# Side-chain replacements in a nanobody against an MmcQ/YjbR family protein

The starting design is a 123-residue nanobody that sits against a largely helical face of its target, an MmcQ/YjbR family DNA-binding protein.

Target: MKAGQAAVRKWEAVREFALGLPEAVEDHPWGPEDCVMKVNKKIFVFLGNTDGPQPPGLSVKLKDEALHGHALTAPGAEPTGYGLGRSGWVSVPLGEKGAPSLQVLCEWVEESYRTVALKRHVKELDARIEANG

Starting design: QVQLQESGGGLVQAGGSLRLSCTTSGRLPRRAVISWFRQAPGEEREFVGAILLSIDVTYYADSVKGRFTISRDNAKNTFYLQMNSLKTEDTAVYYCAARSEHGGLGEEGYEYWGQGTQVTVSS

Computed backbone of the complex, before any changes:
């Protein structure tokens, strides 16, 4: 089994989904190996890079109690370091057996975005969803 | 206009099981939340559990965790509350409720409510 390839493909799909959200931009604040997604200069996703020997992971802000608890049940999940866990951030590795599906990961990314973004960005997202619907 | 209708209540012995159903009519948004609440006589309505429809994530009150399970059958537009290891303190009228978006689990945020179904657990 090629767990590293599957984790990388999942990471890439999450990255593409996040970049598709209104006004989302990619940034590398700690060097080219570190990837974050921002809206209005605020980070809504931390994405580890894929260049190391370890599979990538992601961190998302989940203030909804049900989604937060759900994320912590994922294999290897933990509250995000540096006190961010107290603000609702959860870190999840993508290379573990039983890692969340792409659908689950994208829902977490969307929830994080909705928590961080301005109201106008969320309204634009809702408008896009209704148009595609 | 979403309508909710509970069924499946009744009398059951302590230690027994019962499955409640909540049938929905009308369209629920992708990010809707379906929840079960219960109310014993003279008490406030209390949260039992929820299912977030976008990815079927469930969440339960501590008093029922491990004994109650929420599931859905999309083909029948029905949500279930499977109640196992019932205790006399589970006696209450059970309500299903819906809200259009994620939010707090308090009853004030729920827009649609069923009529309730009585569950009585005898000792």
């Amino acid at each position: 089994m090629k767990a590293g390839q599957a984790a990388v493909r999942k990471w890439e799909a999450v990255r593409e989904f996040a970049l598709g959200l209104p006004e989302a931009v990619e940034d590398h604040p700690w060097g080219p190996e570190d990837c974050v997604m921002k809206v209005n200069k605020k980070i809504f996703v931390f994405l580890g890079n894929t260049d190391g020997p370890q599979p990538p992971g992601l961190s998302v802000k989940l203030k909804d109690e049900a989604l937060h608890g759900h994320a912590l049940t994922a294999p290897g999940a933990e509250p995000t370091g540096y006190g961010l866990g107290r603000s609702g951030w959860v870190s999840v590795p993508l290379g573990e057996k039983g890692a969340p599906s792409l659908q689950v990961l994208c829902e977490w990314v969307e929830e994080s975005y909705r928590t961080v973004a301005l109201k106008r960005h969320v309204k634009e997202l809702d408008a896009r969803i209704e148009a595609n619907g | 206009q979403v309508q909710l209708q509970e069924s499946g209540g009744g009398l059951v012995q302590a230690g027994g099981s019962l499955r409640l159903s909540c049938t929905t009519s009308g369209r629920l948004p992708r990010r809707a939340v379906i929840s079960w609440f219960r109310q014993a006589p003279g008490e406030e309505r209390e949260f039992v559990g929820a299912i977030l429809l976008s990815i079927d994530v469930t969440y339960y009150a501590d008093s029922v965790k491990g004994r109650f399970t929420i599931s859905r059958d999309n083909a029948k537009n029905t949500f279930y509350l499977q109640m196992n290891s019932l205790k006399t303190e589970d006696t209450a009228v059970y309500y299903c409720a819906a809200r259009s978006e994620h939010g707090g689990l308090g009853e004030e945020g729920y827009e649609y409510w069923g009529q309730g179904t009585q569950v009585t657990v005898s000792s």

Numbering runs sequentially along each chain, with no antibody scheme. Every structure and binding outcome here is a computer prediction, not a measurement.

In the binder's CDR1 loop, Arg30 and Arg31 form salt bridges with the target's Glu107 and Glu110, and Arg31 also reaches target Glu111. In CDR2, Leu52, Val57 and Tyr59 gather around target Ala66, while Ser54 and Ile55 meet target Glu107. His102, in CDR3, hydrogen-bonds to target Glu111. All replacements below are in the binder.

1. Q: Ile55 rests against target Gln103, Val104 and Glu107, and Val57 against target Ala66, Leu67 and His70. Evaluate I55F with V57L: better binder, worse binder, or equivalent?

A: A far worse binder is predicted, with no reliable bound arrangement. Both positions stay hydrophobic, so size or shape may be the trouble.

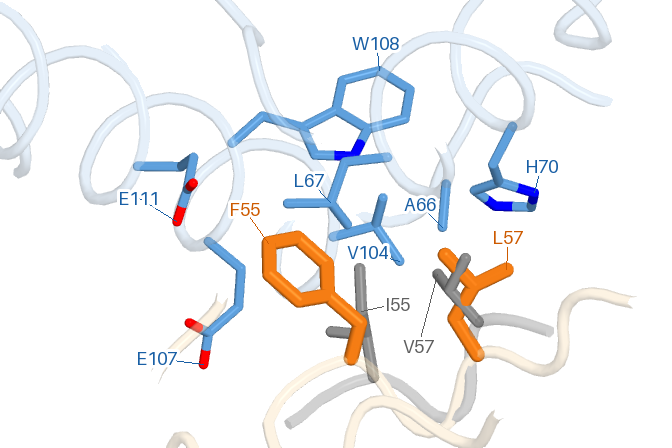
I55F and V57L near target Ala66, Leu67, His70, Val104 and Glu107, with old side chains gray, new ones orange and target residues blue. Each close-up shows one of several predicted models, with close polar atoms joined by dashes; only those that persist from model to model count as bonds in the text.

2. Q: Ile55 lies against target Val104 and its neighbours, while Gly103 in CDR3 grazes target Asp64. What affinity change is expected for I55V with G103L?

A: A large decrease, and the binder's placement becomes uncertain. Valine may fill too little space, or leucine may crowd CDR3.

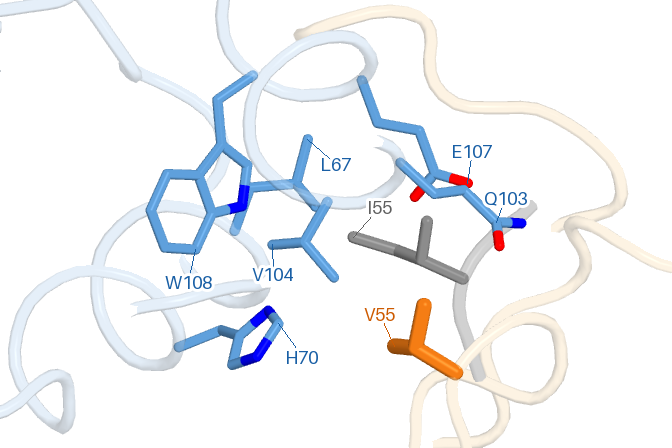
I55V among target Leu67, His70, Gln103, Val104 and Glu107.

3. Q: I55L rebranches the side chain on target Val104, and Y59D replaces the ring on target Ala66 with an acid. Worth it?

A: Probably not; binding is predicted to fall steeply, with no trustworthy complex. Negative charge may suit this acidic surface poorly, though leucine could also be responsible.

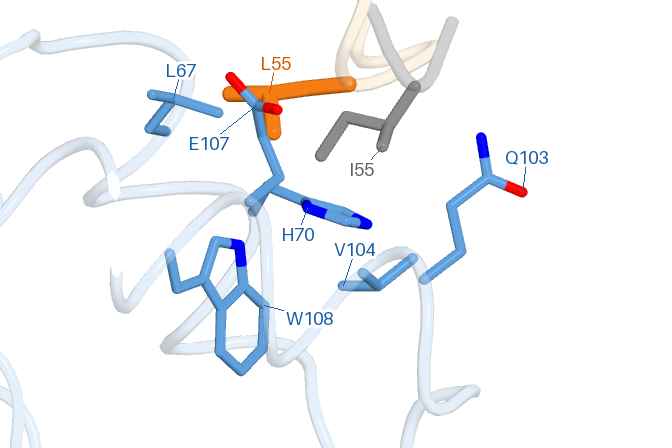
I55L, overlaid on the earlier pose, near target Leu67, His70, Val104 and Glu107.

4. Q: Ser54 hydrogen-bonds to target Glu107, and Gly103 brushes target Asp64. What does S54N with G103H do to affinity?

A: It greatly reduces predicted affinity and leaves the contacts unresolved. Both side chains grow, so either might lack room.

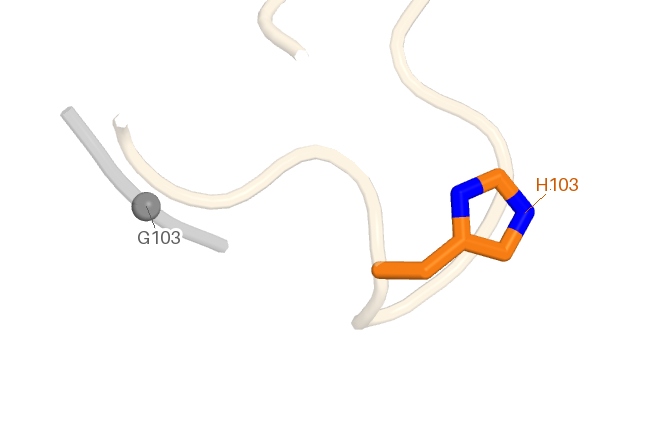
G103H, overlaid on the earlier pose, with no target residue near enough to draw.

5. Q: Arg31 pairs with the target's glutamates and leans on its Arg114, while Ser54 bonds to its Glu107. Does R31F with S54G push affinity up or down?

A: Far down, in the prediction, with no convincing fit. Phenylalanine cannot form salt bridges and glycine has no hydroxyl, so lost polar contacts are a plausible cause.

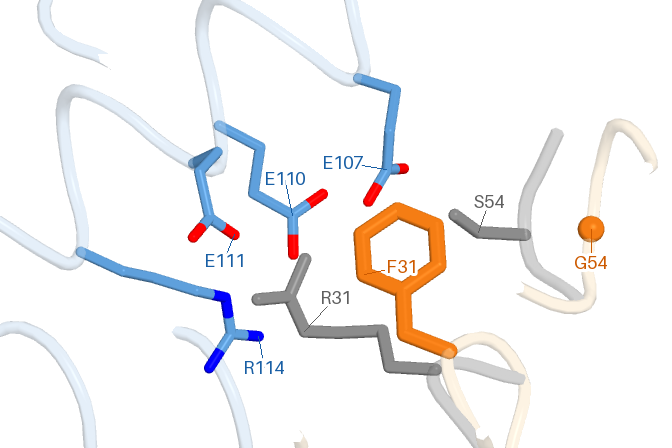
R31F and S54G, overlaid on the earlier pose, beside target Glu107, Glu110, Glu111 and Arg114.

6. Q: Leu52 covers target Ala66 and Leu67, and Tyr59 shares that alanine. Is the variant with L52H and Y59K better, worse, or equivalent?

A: Much worse, as computed, and its position is unsettled. More polar side chains probably suit this small hydrophobic patch poorly.

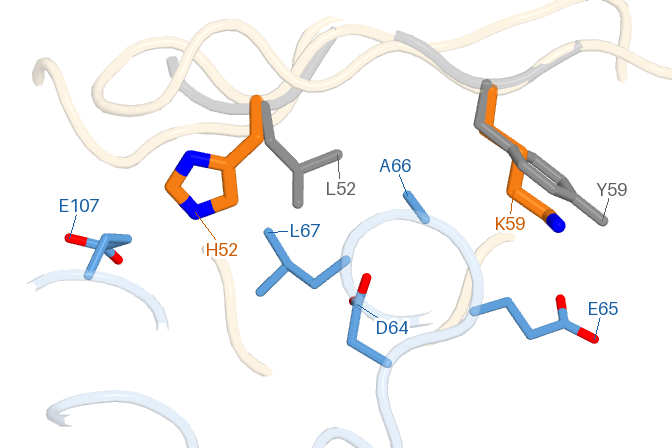
L52H and Y59K, overlaid on the earlier pose, near target Asp64, Glu65, Ala66 and Leu67.

7. Q: Arg30 bridges to target Glu107 and Glu110, and Leu52 touches target Ala66 and Leu67. What should we expect from R30Y with L52R?

A: A large drop in predicted affinity, without a dependable complex. The pair takes charge away from acidic partners and places it by nonpolar ones, and either move could hurt. The starting design remains the best design so far.

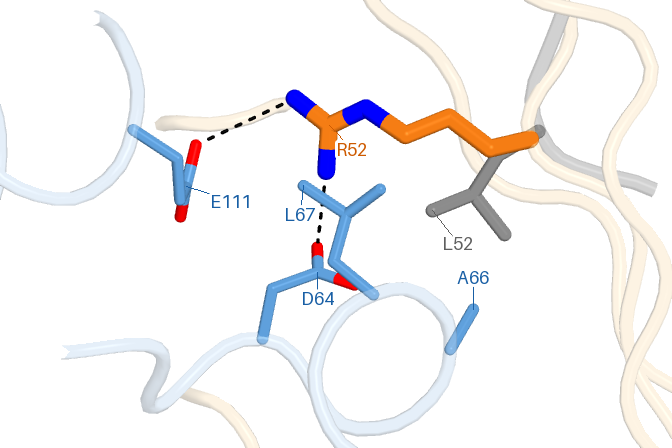
L52R near target Asp64, Ala66, Leu67 and Glu111.

8. Q: Val57 contacts target Ala66, Leu67 and His70, while Gly109 in CDR3 has no lasting partner on the target. Are V57A and G109Y worth making?

A: Probably, yes. A gain in binding is predicted, and both replacements carry forward. Ala57 keeps only target His70, and Tyr109 makes no steady contact.

Elsewhere, Thr58 gains a backbone hydrogen bond to target His70, Arg99 a salt bridge with target Asp64, and Gly103 a backbone-to-backbone hydrogen bond with target Glu65. Ile55 leaves target Gln103. The smaller alanine may let the binder settle differently, or tyrosine may reshape CDR3.

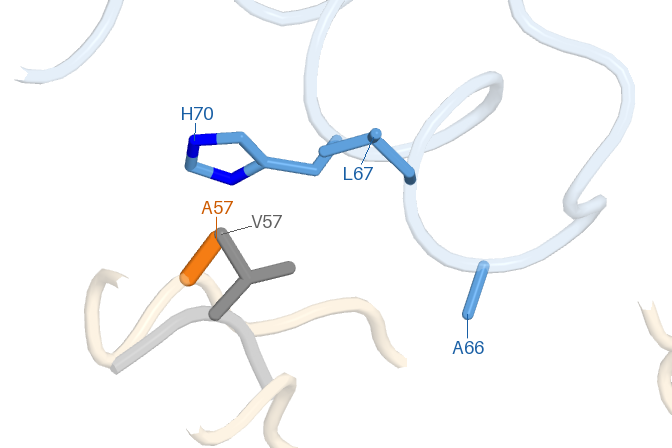
V57A beside target Ala66, Leu67 and His70.

9. Q: Arg30 pairs with target Glu107 and Glu110, and Tyr59 now lies on target Ala66 and Gly69. What does R30S with Y59R do to affinity?

A: It sharply reduces modelled affinity relative to the best design so far. Ser30 has no stable target contact, and Arg59 retains only target Gly69. The hydrogen bonds from Ser54 to target Glu107 and from Thr58 to target His70 disappear, although Ile55 picks up target Leu67 and His70. The missing salt bridges or the missing ring could explain the fall.

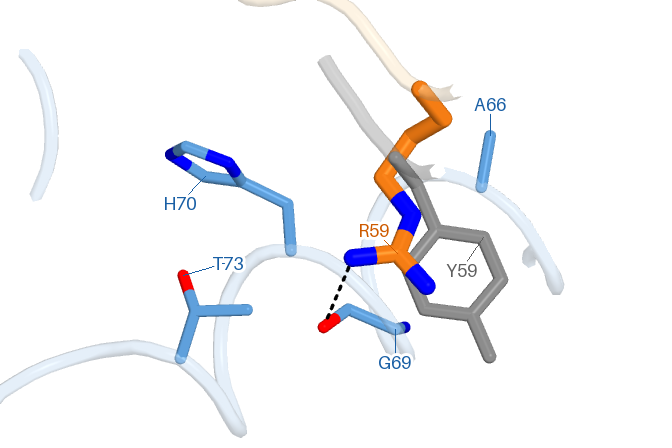
Y59R near target Ala66, Gly69, His70 and Thr73.

10. Q: Arg31 engages target Glu107, Glu110 and Glu111, and Gly104 in CDR3 just reaches target Glu65. Which way does R31Y with G104K push affinity?

A: Steeply down, by prediction, with no clear binding geometry. Lysine adds a charge in CDR3, but presumably cannot stand in for the one removed from CDR1, and may itself disturb its loop.

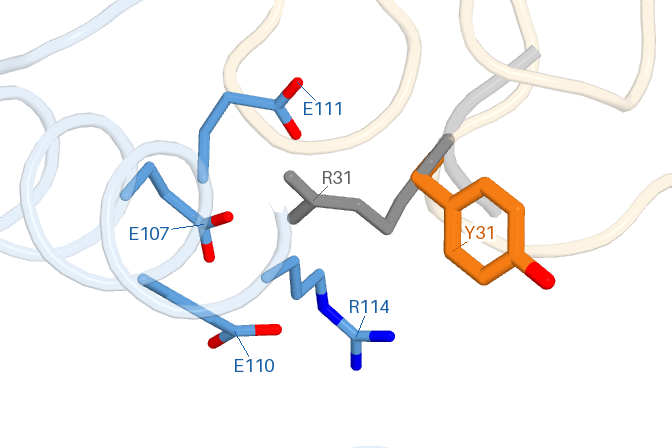
R31Y facing target Glu107, Glu110, Glu111 and Arg114.

11. Q: Arg31 holds those same salt bridges, and Gly103 now makes backbone hydrogen bonds with target Asp64 and Glu65. Evaluate R31K with G103L: better, worse, or equivalent?

A: Far worse in predicted binding, and no placement is credible. Lysine keeps the charge but lacks arginine's broad hydrogen-bonding tip. However, G103L also features in step 2, so leucine could be to blame.

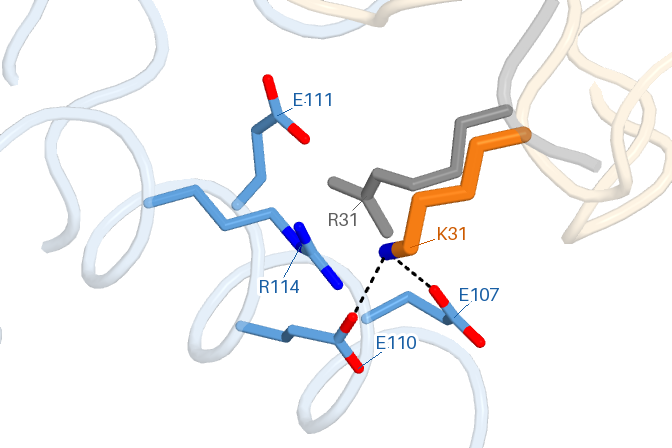
R31K beside target Glu107, Glu110, Glu111 and Arg114.

12. Q: With Arg31 on the target's glutamate cluster and Gly104 skimming its Glu65, what change is expected from R31T and G104A?

A: A large decrease in computed affinity, again without reliable contacts to inspect. Threonine is short and neutral, which suggests lost charge pairing, though even alanine might restrict a glycine-rich loop.

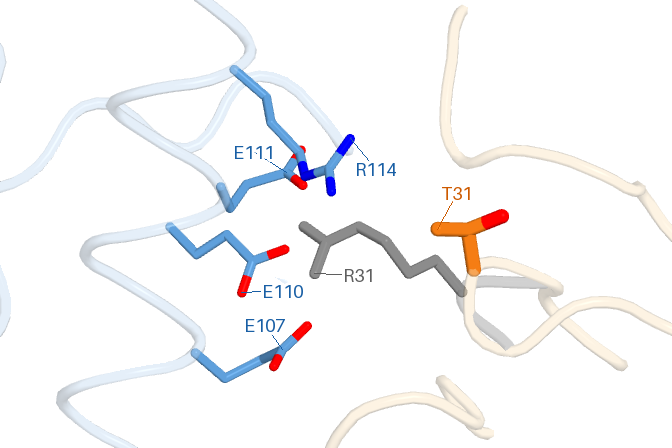
R31T, overlaid on the earlier pose, near target Glu107, Glu110, Glu111 and Arg114.

13. Q: His102 presses against and hydrogen-bonds to target Glu111, and has a backbone hydrogen bond to target Asp64. Is H102S worth it?

A: Probably, yes; stronger binding is predicted, and serine is kept. Ser102 preserves the bond to target Glu111 and sits against target Asp64, while Ile55 regains target Gln103. This lone replacement earns the credit, perhaps because a hydroxyl supplies the hydrogen bond with less bulk.

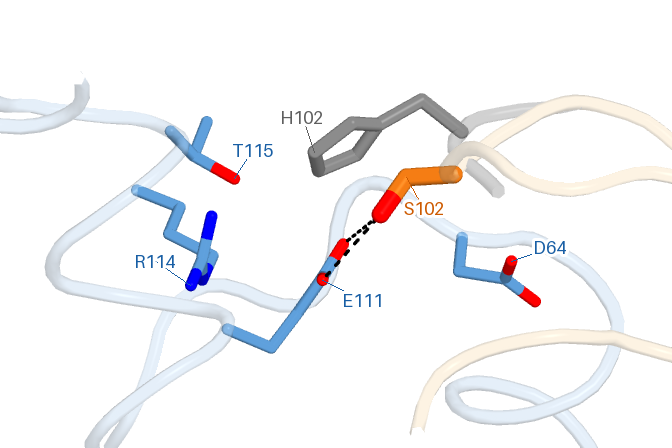
H102S among target Asp64, Glu111, Arg114 and Thr115.

14. Q: Ile34 in CDR1 has no persistent contact with the target. What does I34V do to affinity?

A: It leaves predicted affinity about the same. Valine also makes no lasting contact, so the trim probably matters little to the interface. Ile34 stays.

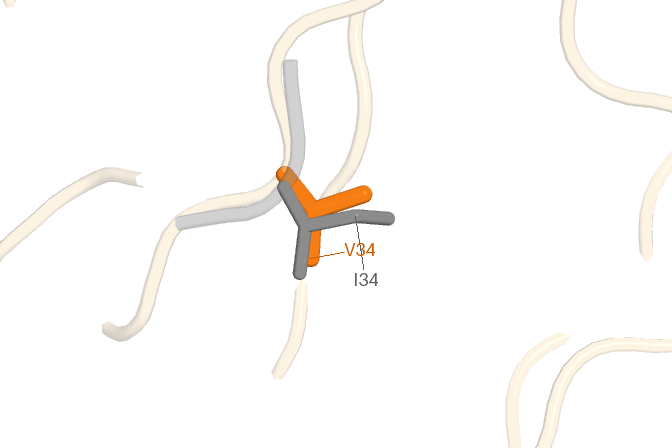
I34V, with no target residue near enough to draw.

15. Q: Thr58 has a backbone hydrogen bond to target His70, and Gly106 in CDR3 has no regular target partner. Does T58A with G106T push affinity up or down?

A: Up, the prediction says, and both are kept. Ala58 only grazes target His70, and Thr106 finds no steady partner. Ile55 trades target Gln103 for Leu67 and His70, while target Glu107 loses its salt bridge with Arg31 and its hydrogen bond with Ser54. These mixed changes do not clearly explain the gain.

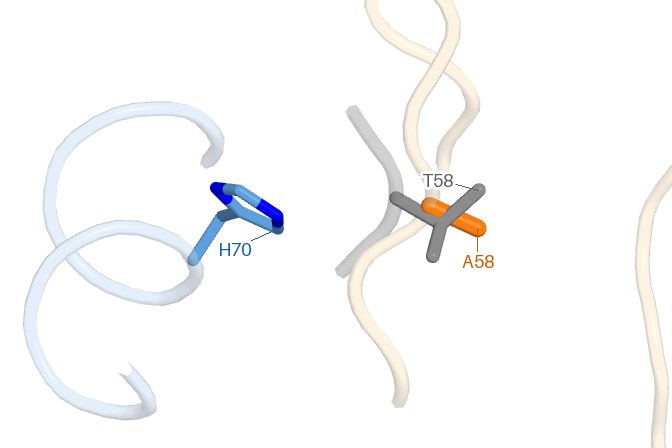
T58A beside target His70.

The best design overall carries V57A, T58A, H102S, G106T and G109Y. It is predicted to bind far better than the start, with a confidently modelled interface.

Final design: QVQLQESGGGLVQAGGSLRLSCTTSGRLPRRAVISWFRQAPGEEREFVGAILLSIDAAYYADSVKGRFTISRDNAKNTFYLQMNSLKTEDTAVYYCAARSESGGLTEEYYEYWGQGTQVTVSS

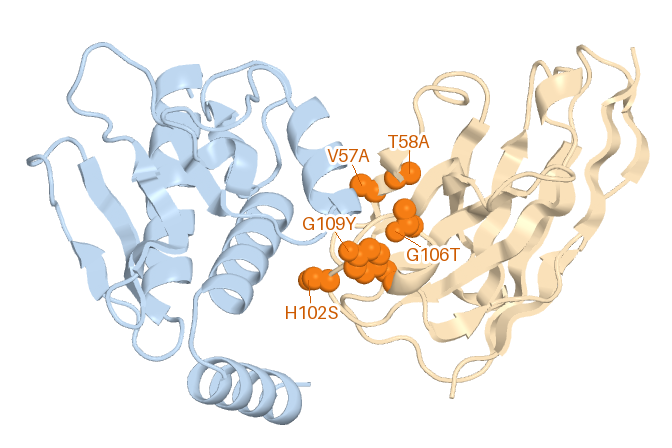
The final complex, with the target pale blue, the binder pale orange and side chains that differ from the start as orange spheres.

What, then, does this target want? The predictions favor arginines at binder positions 30 and 31, facing the target's Glu107, Glu110 and Glu111. In CDR2 they favor hydrophobic Leu52 and Ile55, a small Ala57 and an aromatic Tyr59, which together cover target Ala66, Leu67, Gly69, His70 and Val104, with a compact Ser54 alongside. In CDR3 they favor a small hydrogen-bonding side chain at 102, Arg99 paired with target Asp64, and the backbones of Gly103 and Leu105 bonded to target Glu65.

The predictions argue against replacing the CDR1 arginines, reshaping Ile55, putting charged or more polar groups at 52 and 59, and enlarging Gly103 or Gly104. Each of those cautions rests on paired replacements, so none is established for one position alone.